The target is a VapC family toxin from a type II toxin-antitoxin system of Rhodobacterales. Its binding site combines an exposed strand, a neighboring helix and the surrounding loops.

Target sequence: MTAFLDTNIVIALLSPEDHFHAWAVQSVTSHKADGPVIVSDIVYCEASVAMNSREEMDEAIARLGLERTGCSDEALFRAGKAFKKYRDENKGQKLGVLPDFIIGAIADTEGIPLLTTNAKDFTGYL

Starting minibinder, 63 residues: MVELEPLKPSETPEGKKRYAYRIKDVDSDGSMVIILSGMSEEEFRAYAERMKERLEEYLEEQR

Backbone model:
């Protein structure tokens, strides 16, 4: 079965000093025996913050054996509406991170499992 | 030891159930959550069980 990764898992994979590095390696390696492991464009974008060049990022993705996919218009629109609902219900004051909603909406739209380090990413929202 | 913890399901706007499991290594701080909509509860549970088994095998080999 194919699966998507959230940004925190990818960051943990890329950073040997990350507290969850070993766990991330173990988890993703175990999953790759069941099918491809995919990063979306938004996850690529967020993970690239720590990289010195696109070439470095692309080499890291290839070395980890991860695949890439883009975002459909449907997923982007769903993410925008979910984010608006979250922001409206929380008075626009809290953690309101749009990338998390995009990542979740891609997985929902594609019908593919999302692997994430933070269970709060899906509580009460799309 | 690896445990599966079912989390509260939710629904998509289309009315499809969204299921979630936490996969956790009891001996460490490591955990991850798997979330999926549009798959039957039985199919998703089978998927989560496979991931748990593979992770247990991986951890045993690391001992």
């Amino acid at each position: 079965m194919t699966a998507f990764l959230d940004t925190n898992i990818v960051i943990a994979l890329l950073s040997p000093e990350d507290h969850f590095h070993a766990w991330a390696v173990q988890s993703v390696t175990s999953h790759k025996a069941d099918g491809p492991v995919i990063v979306s464009d938004i996850v690529y974008c967020e993970a690239s913050v720590a990289m010195n060049s696109r070439e470095e990022m692309d080499e890291a993705i290839a070395r980890l054996g991860l695949e890439r996919t883009g975002c459909s218009d449907e997923a982007l629109f769903r993410a925008g509406k979910a984010f608006k609902k979250y922001r409206d219900e929380n008075k626009g004051q809290k953690l309101g991170v749009l990338p998390d909603f995009i990542i979740g909406a891609i997985a929902d739209t594609e019908g593919i499992p999302l692997l994430t380090t933070n269970a709060k990413d899906f509580t009460g929202y799309l | 030891m690896v445990e599966l913890e079912p989390l509260k399901p939710s629904e998509t706007p289309e009315g499809k159930k969204r299921y979630a499991y936490r996969i956790k290594d009891v001996d460490s701080d490591g955990s991850m959550v798997i979330i999926l909509s549009g798959m039957s509860e039985e199919e998703f549970r089978a998927y989560a069980e496979r991931m748990k088994e593979r992770l247990e095998e991986y951890l045993e080999e690391q001992r």

The structures here are model-generated, and every effect on binding is predicted from them rather than measured.

At the start, the binder's fourth strand pairs with the target strand through backbone hydrogen bonds, binder V33 to target T116 and binder I35 to target L114. The binder's helix lies along the target helix that carries W23 through D34. Each step mutates the best design so far, called the incumbent, and is compared with it.

We begin with M51F, which is predicted to favor complex formation. In the binder's helix, methionine packs against target H31 and D34, whereas phenylalanine keeps H31 and reaches S27 and L115. The ring plausibly fills the space between the target's helix and strand better. This variant becomes the incumbent.

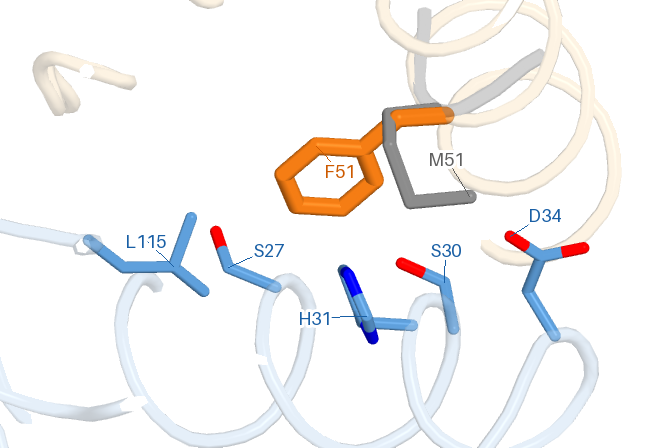
M51F with target S27, S30, H31, D34 and L115; in the close-ups, old side chains are gray, new ones orange and target residues blue. Only one of the repeated predictions is pictured each time, with dashes for its possible hydrogen bonds; only those that persist from model to model count as bonds in the text.

I35L probably leaves the binder binding about as tightly, by prediction. Leucine keeps the strand's backbone bond to target L114 and its contact with T116, and adds packing on L114. Either aliphatic shape appears to fit, and the incumbent stays.

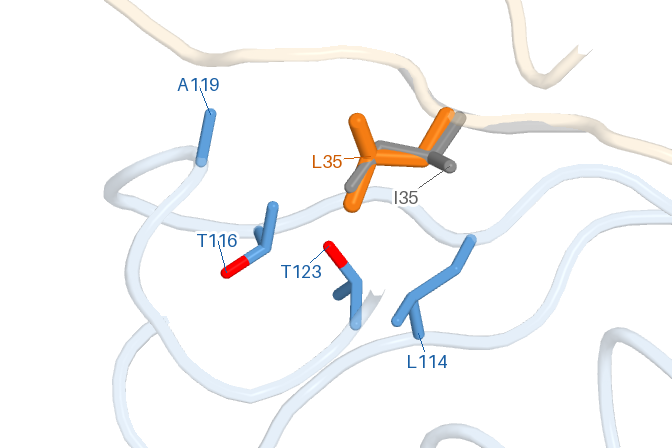
I35L with target L114, T116, A119 and T123.

Against the incumbent, the E11L and P13A variant wins on predicted affinity. Binder position 11 only grazes the target with either side chain. In the adjoining loop, P13 rests on target L126, while alanine makes a backbone hydrogen bond to it. Replacing proline frees an amide and relaxes the backbone, which may help, but neither mutation is tested alone. Both are carried forward.

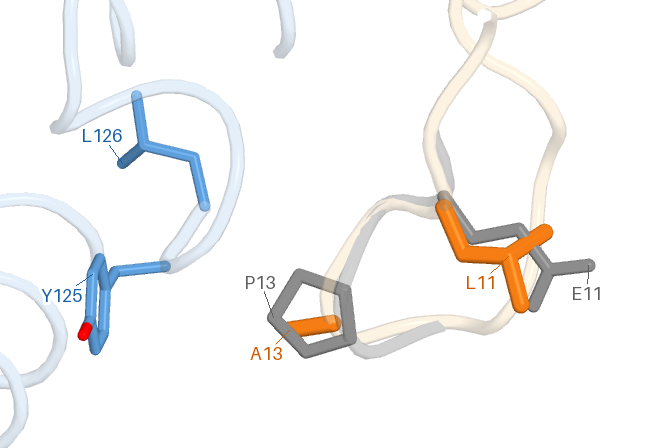
P13A and E11L with target Y125 and L126.

With M39F, the binder's hold is expected to loosen. Both side chains lie against target M1 from a binder loop, so the ring finds no new partner, and binder R18 loses its packing on target T123. The contacts offer no clear cause. M39 stays.

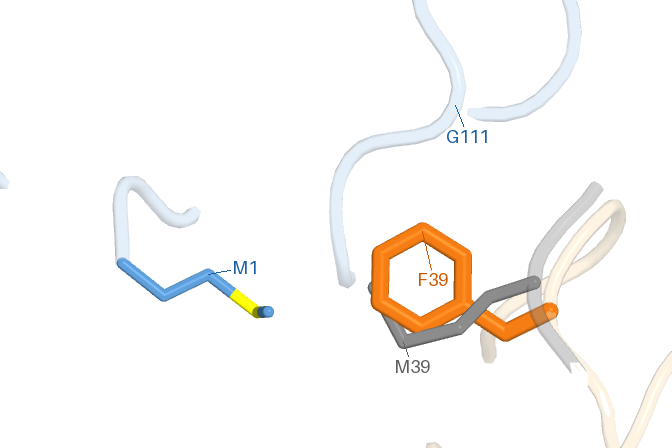
M39F with target M1 and G111.

T12I and L55R together make the binder bind far worse in the prediction, and no reliable bound arrangement emerges. Binder T12 lies at the fringe, whereas L55 packs from the helix onto target W23, Q26 and S30. A charge forced into that snug spot is a likely culprit, though the pair is not separated. Both are dropped.

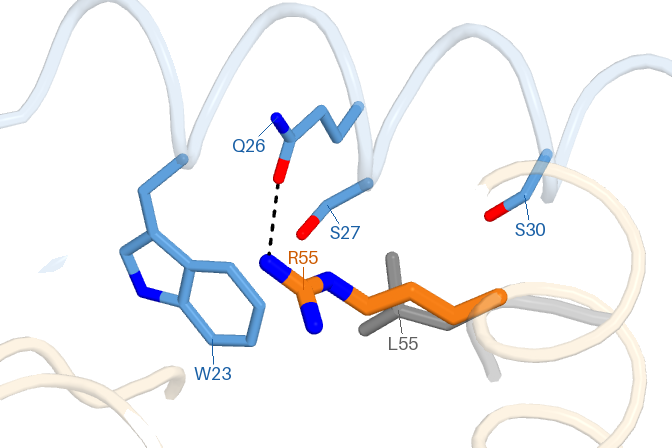
L55R with target W23, Q26, S27 and S30.

Next consider V33G. Predicted binding is greatly diminished. The backbone bond to target T116 survives, but valine's packing on T116, N118 and A119 vanishes. Glycine also forms strands poorly, so backbone pairing seems to need a side chain's support. V33 stays.

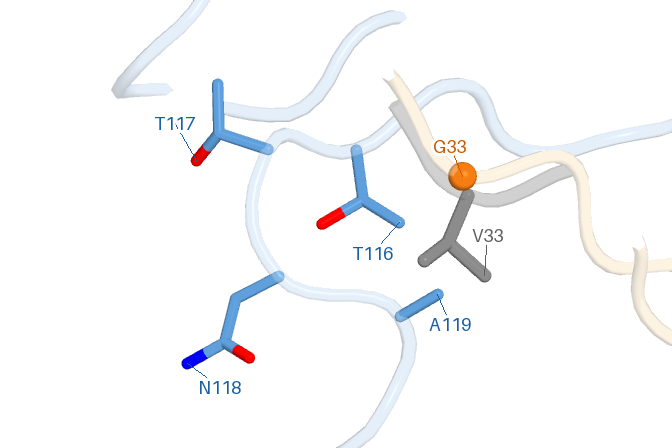
V33G with target T116, T117, N118 and A119.

E14D seems, in the model, to leave complex formation unaffected. This binder loop residue forms a salt bridge with target R78 at either length, and the shorter one no longer sits near the like charge of target E74. That relief brings no evident gain, so E14 stays.

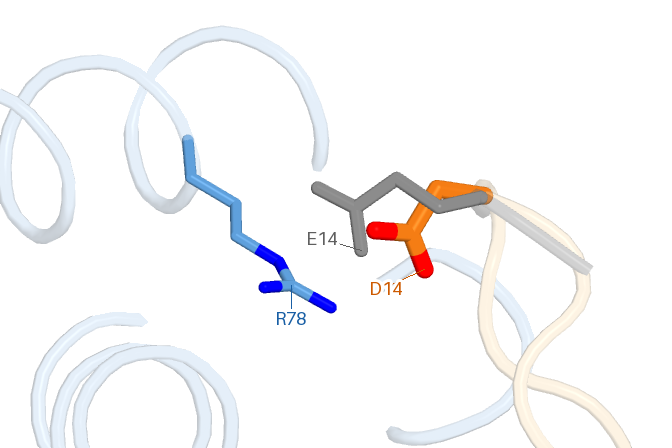
E14D with target R78.

G30D with I35L probably tightens binding, according to the prediction. In the fourth strand, G30 hardly reaches target W23, while aspartate packs against it. L35 adds packing on target L114 but gives up T123, and binder D29 loses its hydrogen bond to target H19. Since I35L alone is neutral on an earlier incumbent, D30 is the likelier source of the gain. Both join the incumbent.

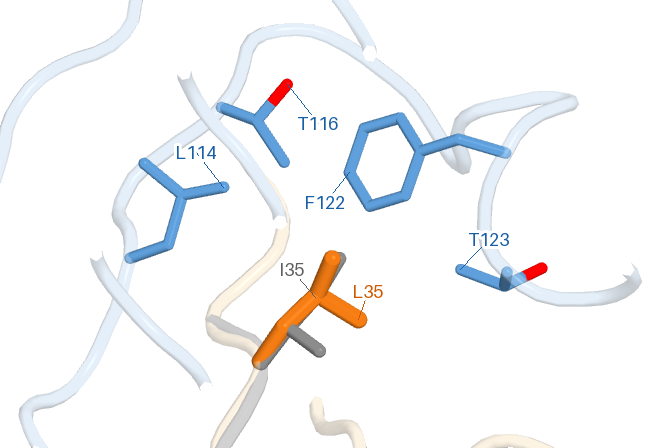
I35L with target L114, T116, F122 and T123.

The K16R variant loses on computed affinity. Neither side chain, in the binder's third strand, makes a lasting contact with the target, so the interface does not explain this result. K16 stays.

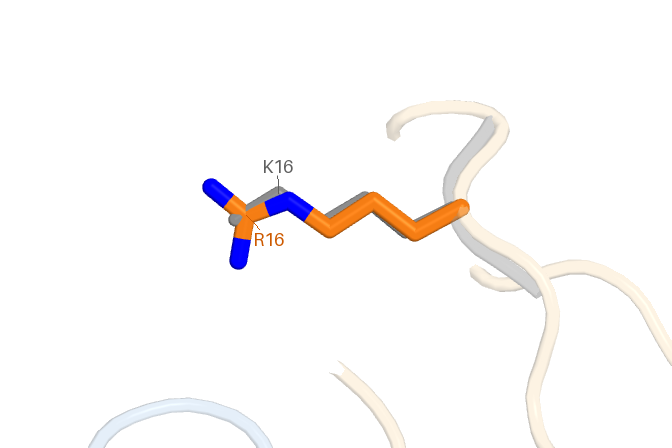
K16R, with no target residue close enough to be drawn.

When K24F and L59N are present, the predicted hold loosens. Binder position 24 only brushes target W23 either way. In the helix, position 59 trades packing on target Q26 for a hydrogen bond to it. An exposed hydrogen bond competes with water and may not repay the lost packing, although the phenylalanine could also contribute. Neither is kept.

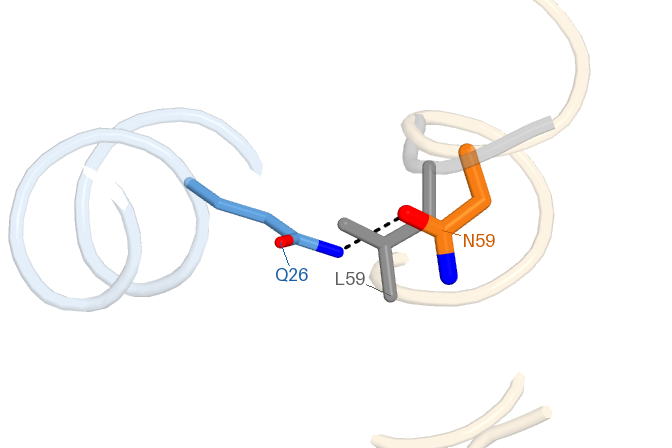
L59N with target Q26.

L35H and Y58M make the binder bind far worse, as modelled. Histidine keeps the backbone bond, but its side chain leaves target L114 and T116 for A119 and K120. In the helix, methionine retains tyrosine's partners, target Q26 and T29, and adds S30. Suspicion falls on the polar ring at an aliphatic position, without proof. The incumbent stands.

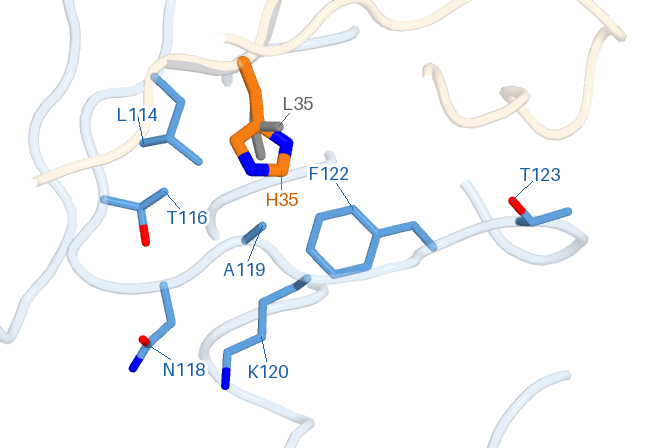
L35H with target L114, T116, N118, A119, K120, F122 and T123.

Here E14D is examined again, on the newer incumbent. Predicted binding is essentially unaffected, and the salt bridge to target R78 persists. Length seems to matter little for this loop acid, and E14 remains.

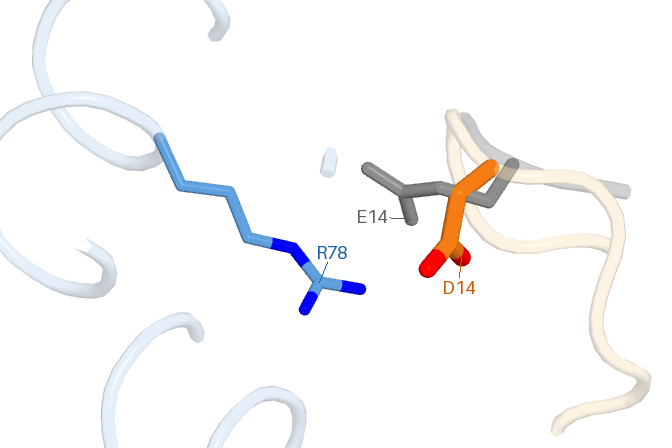
E14D with target R78.

Together, D25N and L59K are predicted to disfavor complex formation. In the third strand, position 25 stays against target W23, but K59 scarcely reaches target Q26, and binder S31 loses its backbone hydrogen bond to W23. Both polar replacements of L59 thus accompany a loss, which suggests that its packing matters, though each has a companion mutation. Both changes are discarded.

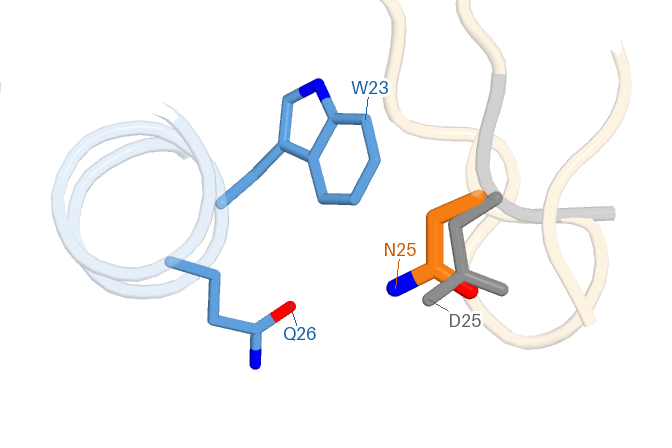
D25N with target W23 and Q26.

D30N with F51H probably leaves binding less tight, the model indicates. Binder N30 keeps target W23, adds F20 and bonds to the backbone of H19. Binder H51 hydrogen-bonds to target S30, H31 and D34 but abandons S27 and L115, and the binder S31 bond to target W23 disappears. New polar contacts may not compensate for lost nonpolar burial, though the two effects are confounded. D30 and F51 stay.

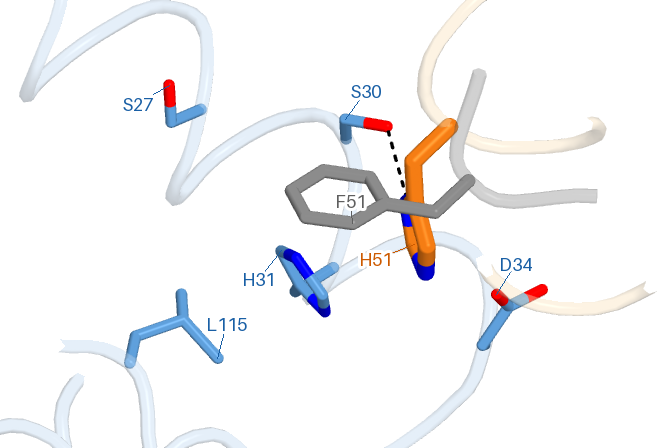
F51H with target S27, S30, H31, D34 and L115.

The V33F variant loses on predicted affinity. Phenylalanine keeps the backbone bond and the packing on target T116 and N118, and adds T117 and A119, yet binder S31 again loses its bond to target W23. The bulk may shift the strand. Taken with V33G, this suggests that the position needs a side chain of modest size, so valine stays.

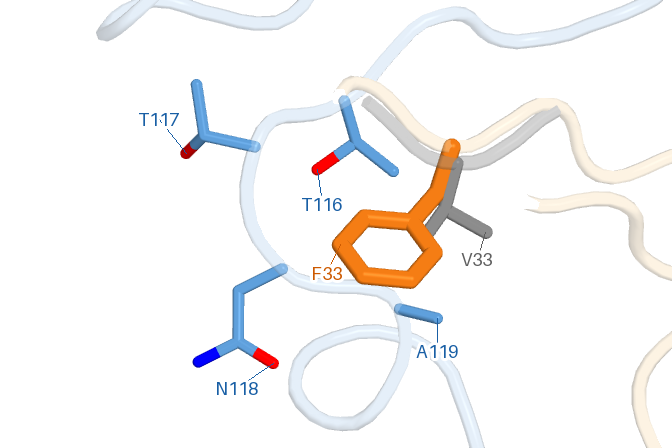
V33F with target T116, T117, N118 and A119.

With I34N and L35I, the hold is expected to loosen sharply, and the model finds no dependable placement for the binder. In the incumbent, I34 covers target L115, and L35 packs on L114 and T116. Isoleucine serves well at position 35 in earlier designs, so the likelier cause is a polar amide facing target L115. Neither mutation is kept.

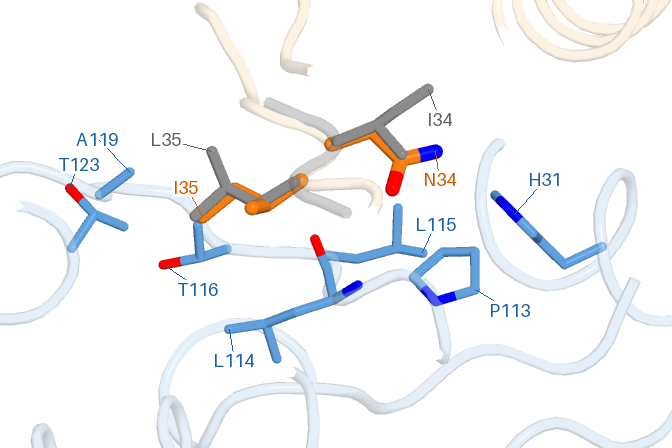
L35I and I34N with target H31, P113, L114, L115, T116, A119 and T123.

L36W and S37H make the binder bind worse in the prediction. At the strand's end, tryptophan keeps leucine's packing on target G111, I112 and P113 and adds a hydrogen bond to the G111 backbone. In the following loop, histidine keeps serine's bond to target D108 and also packs there. However, the binder S31 bond to target W23 is lost, perhaps because the larger residues displace the strand. The incumbent stands.

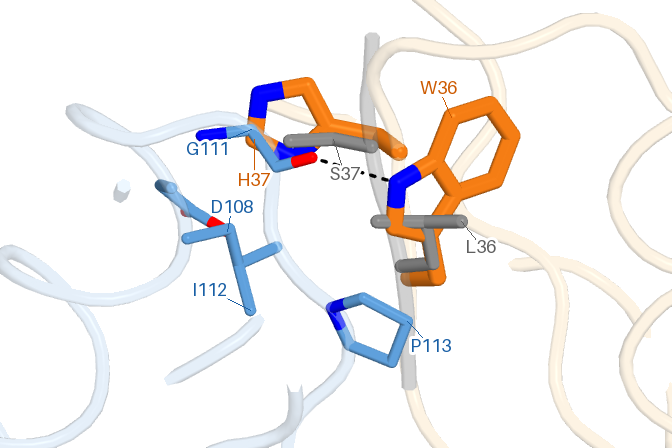
L36W and S37H with target D108, G111, I112 and P113.

The best design overall carries E11L, P13A, G30D, I35L and M51F. It is predicted to bind far better than the start, and its interface is modelled with confidence.

Final sequence: MVELEPLKPSLTAEGKKRYAYRIKDVDSDDSMVILLSGMSEEEFRAYAERFKERLEEYLEEQR

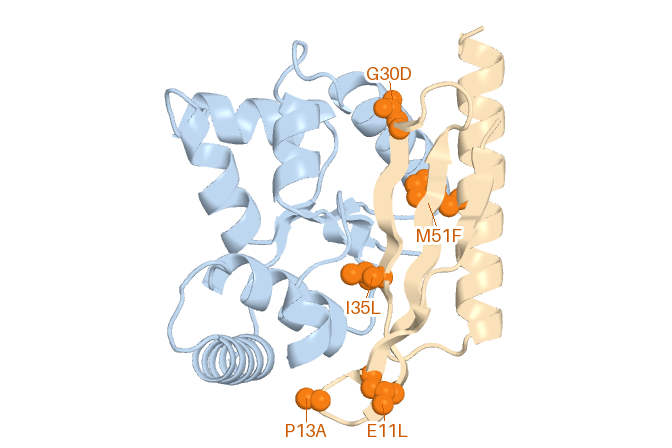
The whole final complex, with the target pale blue, the binder pale orange and the side chains that differ from the start as orange spheres.

What does this target want? The predictions favor a binder strand paired with target L114 and T116 and lined with aliphatic side chains: valine at binder position 33, isoleucine at 34, leucine or isoleucine at 35, and leucine at 36. On the binder helix, they favor phenylalanine at 51, reaching target L115, with L55, Y58 and L59 against the target helix. Around this core, the favored design places binder D30 on target W23, bonds the backbone of binder A13 to target L126, and pairs binder R18 with target D108 and an acid at binder position 14 with target R78.

The predictions argue against glycine or a large ring at binder position 33, and against M39F and K16R. Less certainly, since the evidence comes from paired mutations, they disfavor polar or charged residues at binder positions 34, 35, 51, 55 and 59, and extra bulk at 36 and 37. Across these steps, well-fitted nonpolar packing tends to fare better than added hydrogen bonds or sheer size.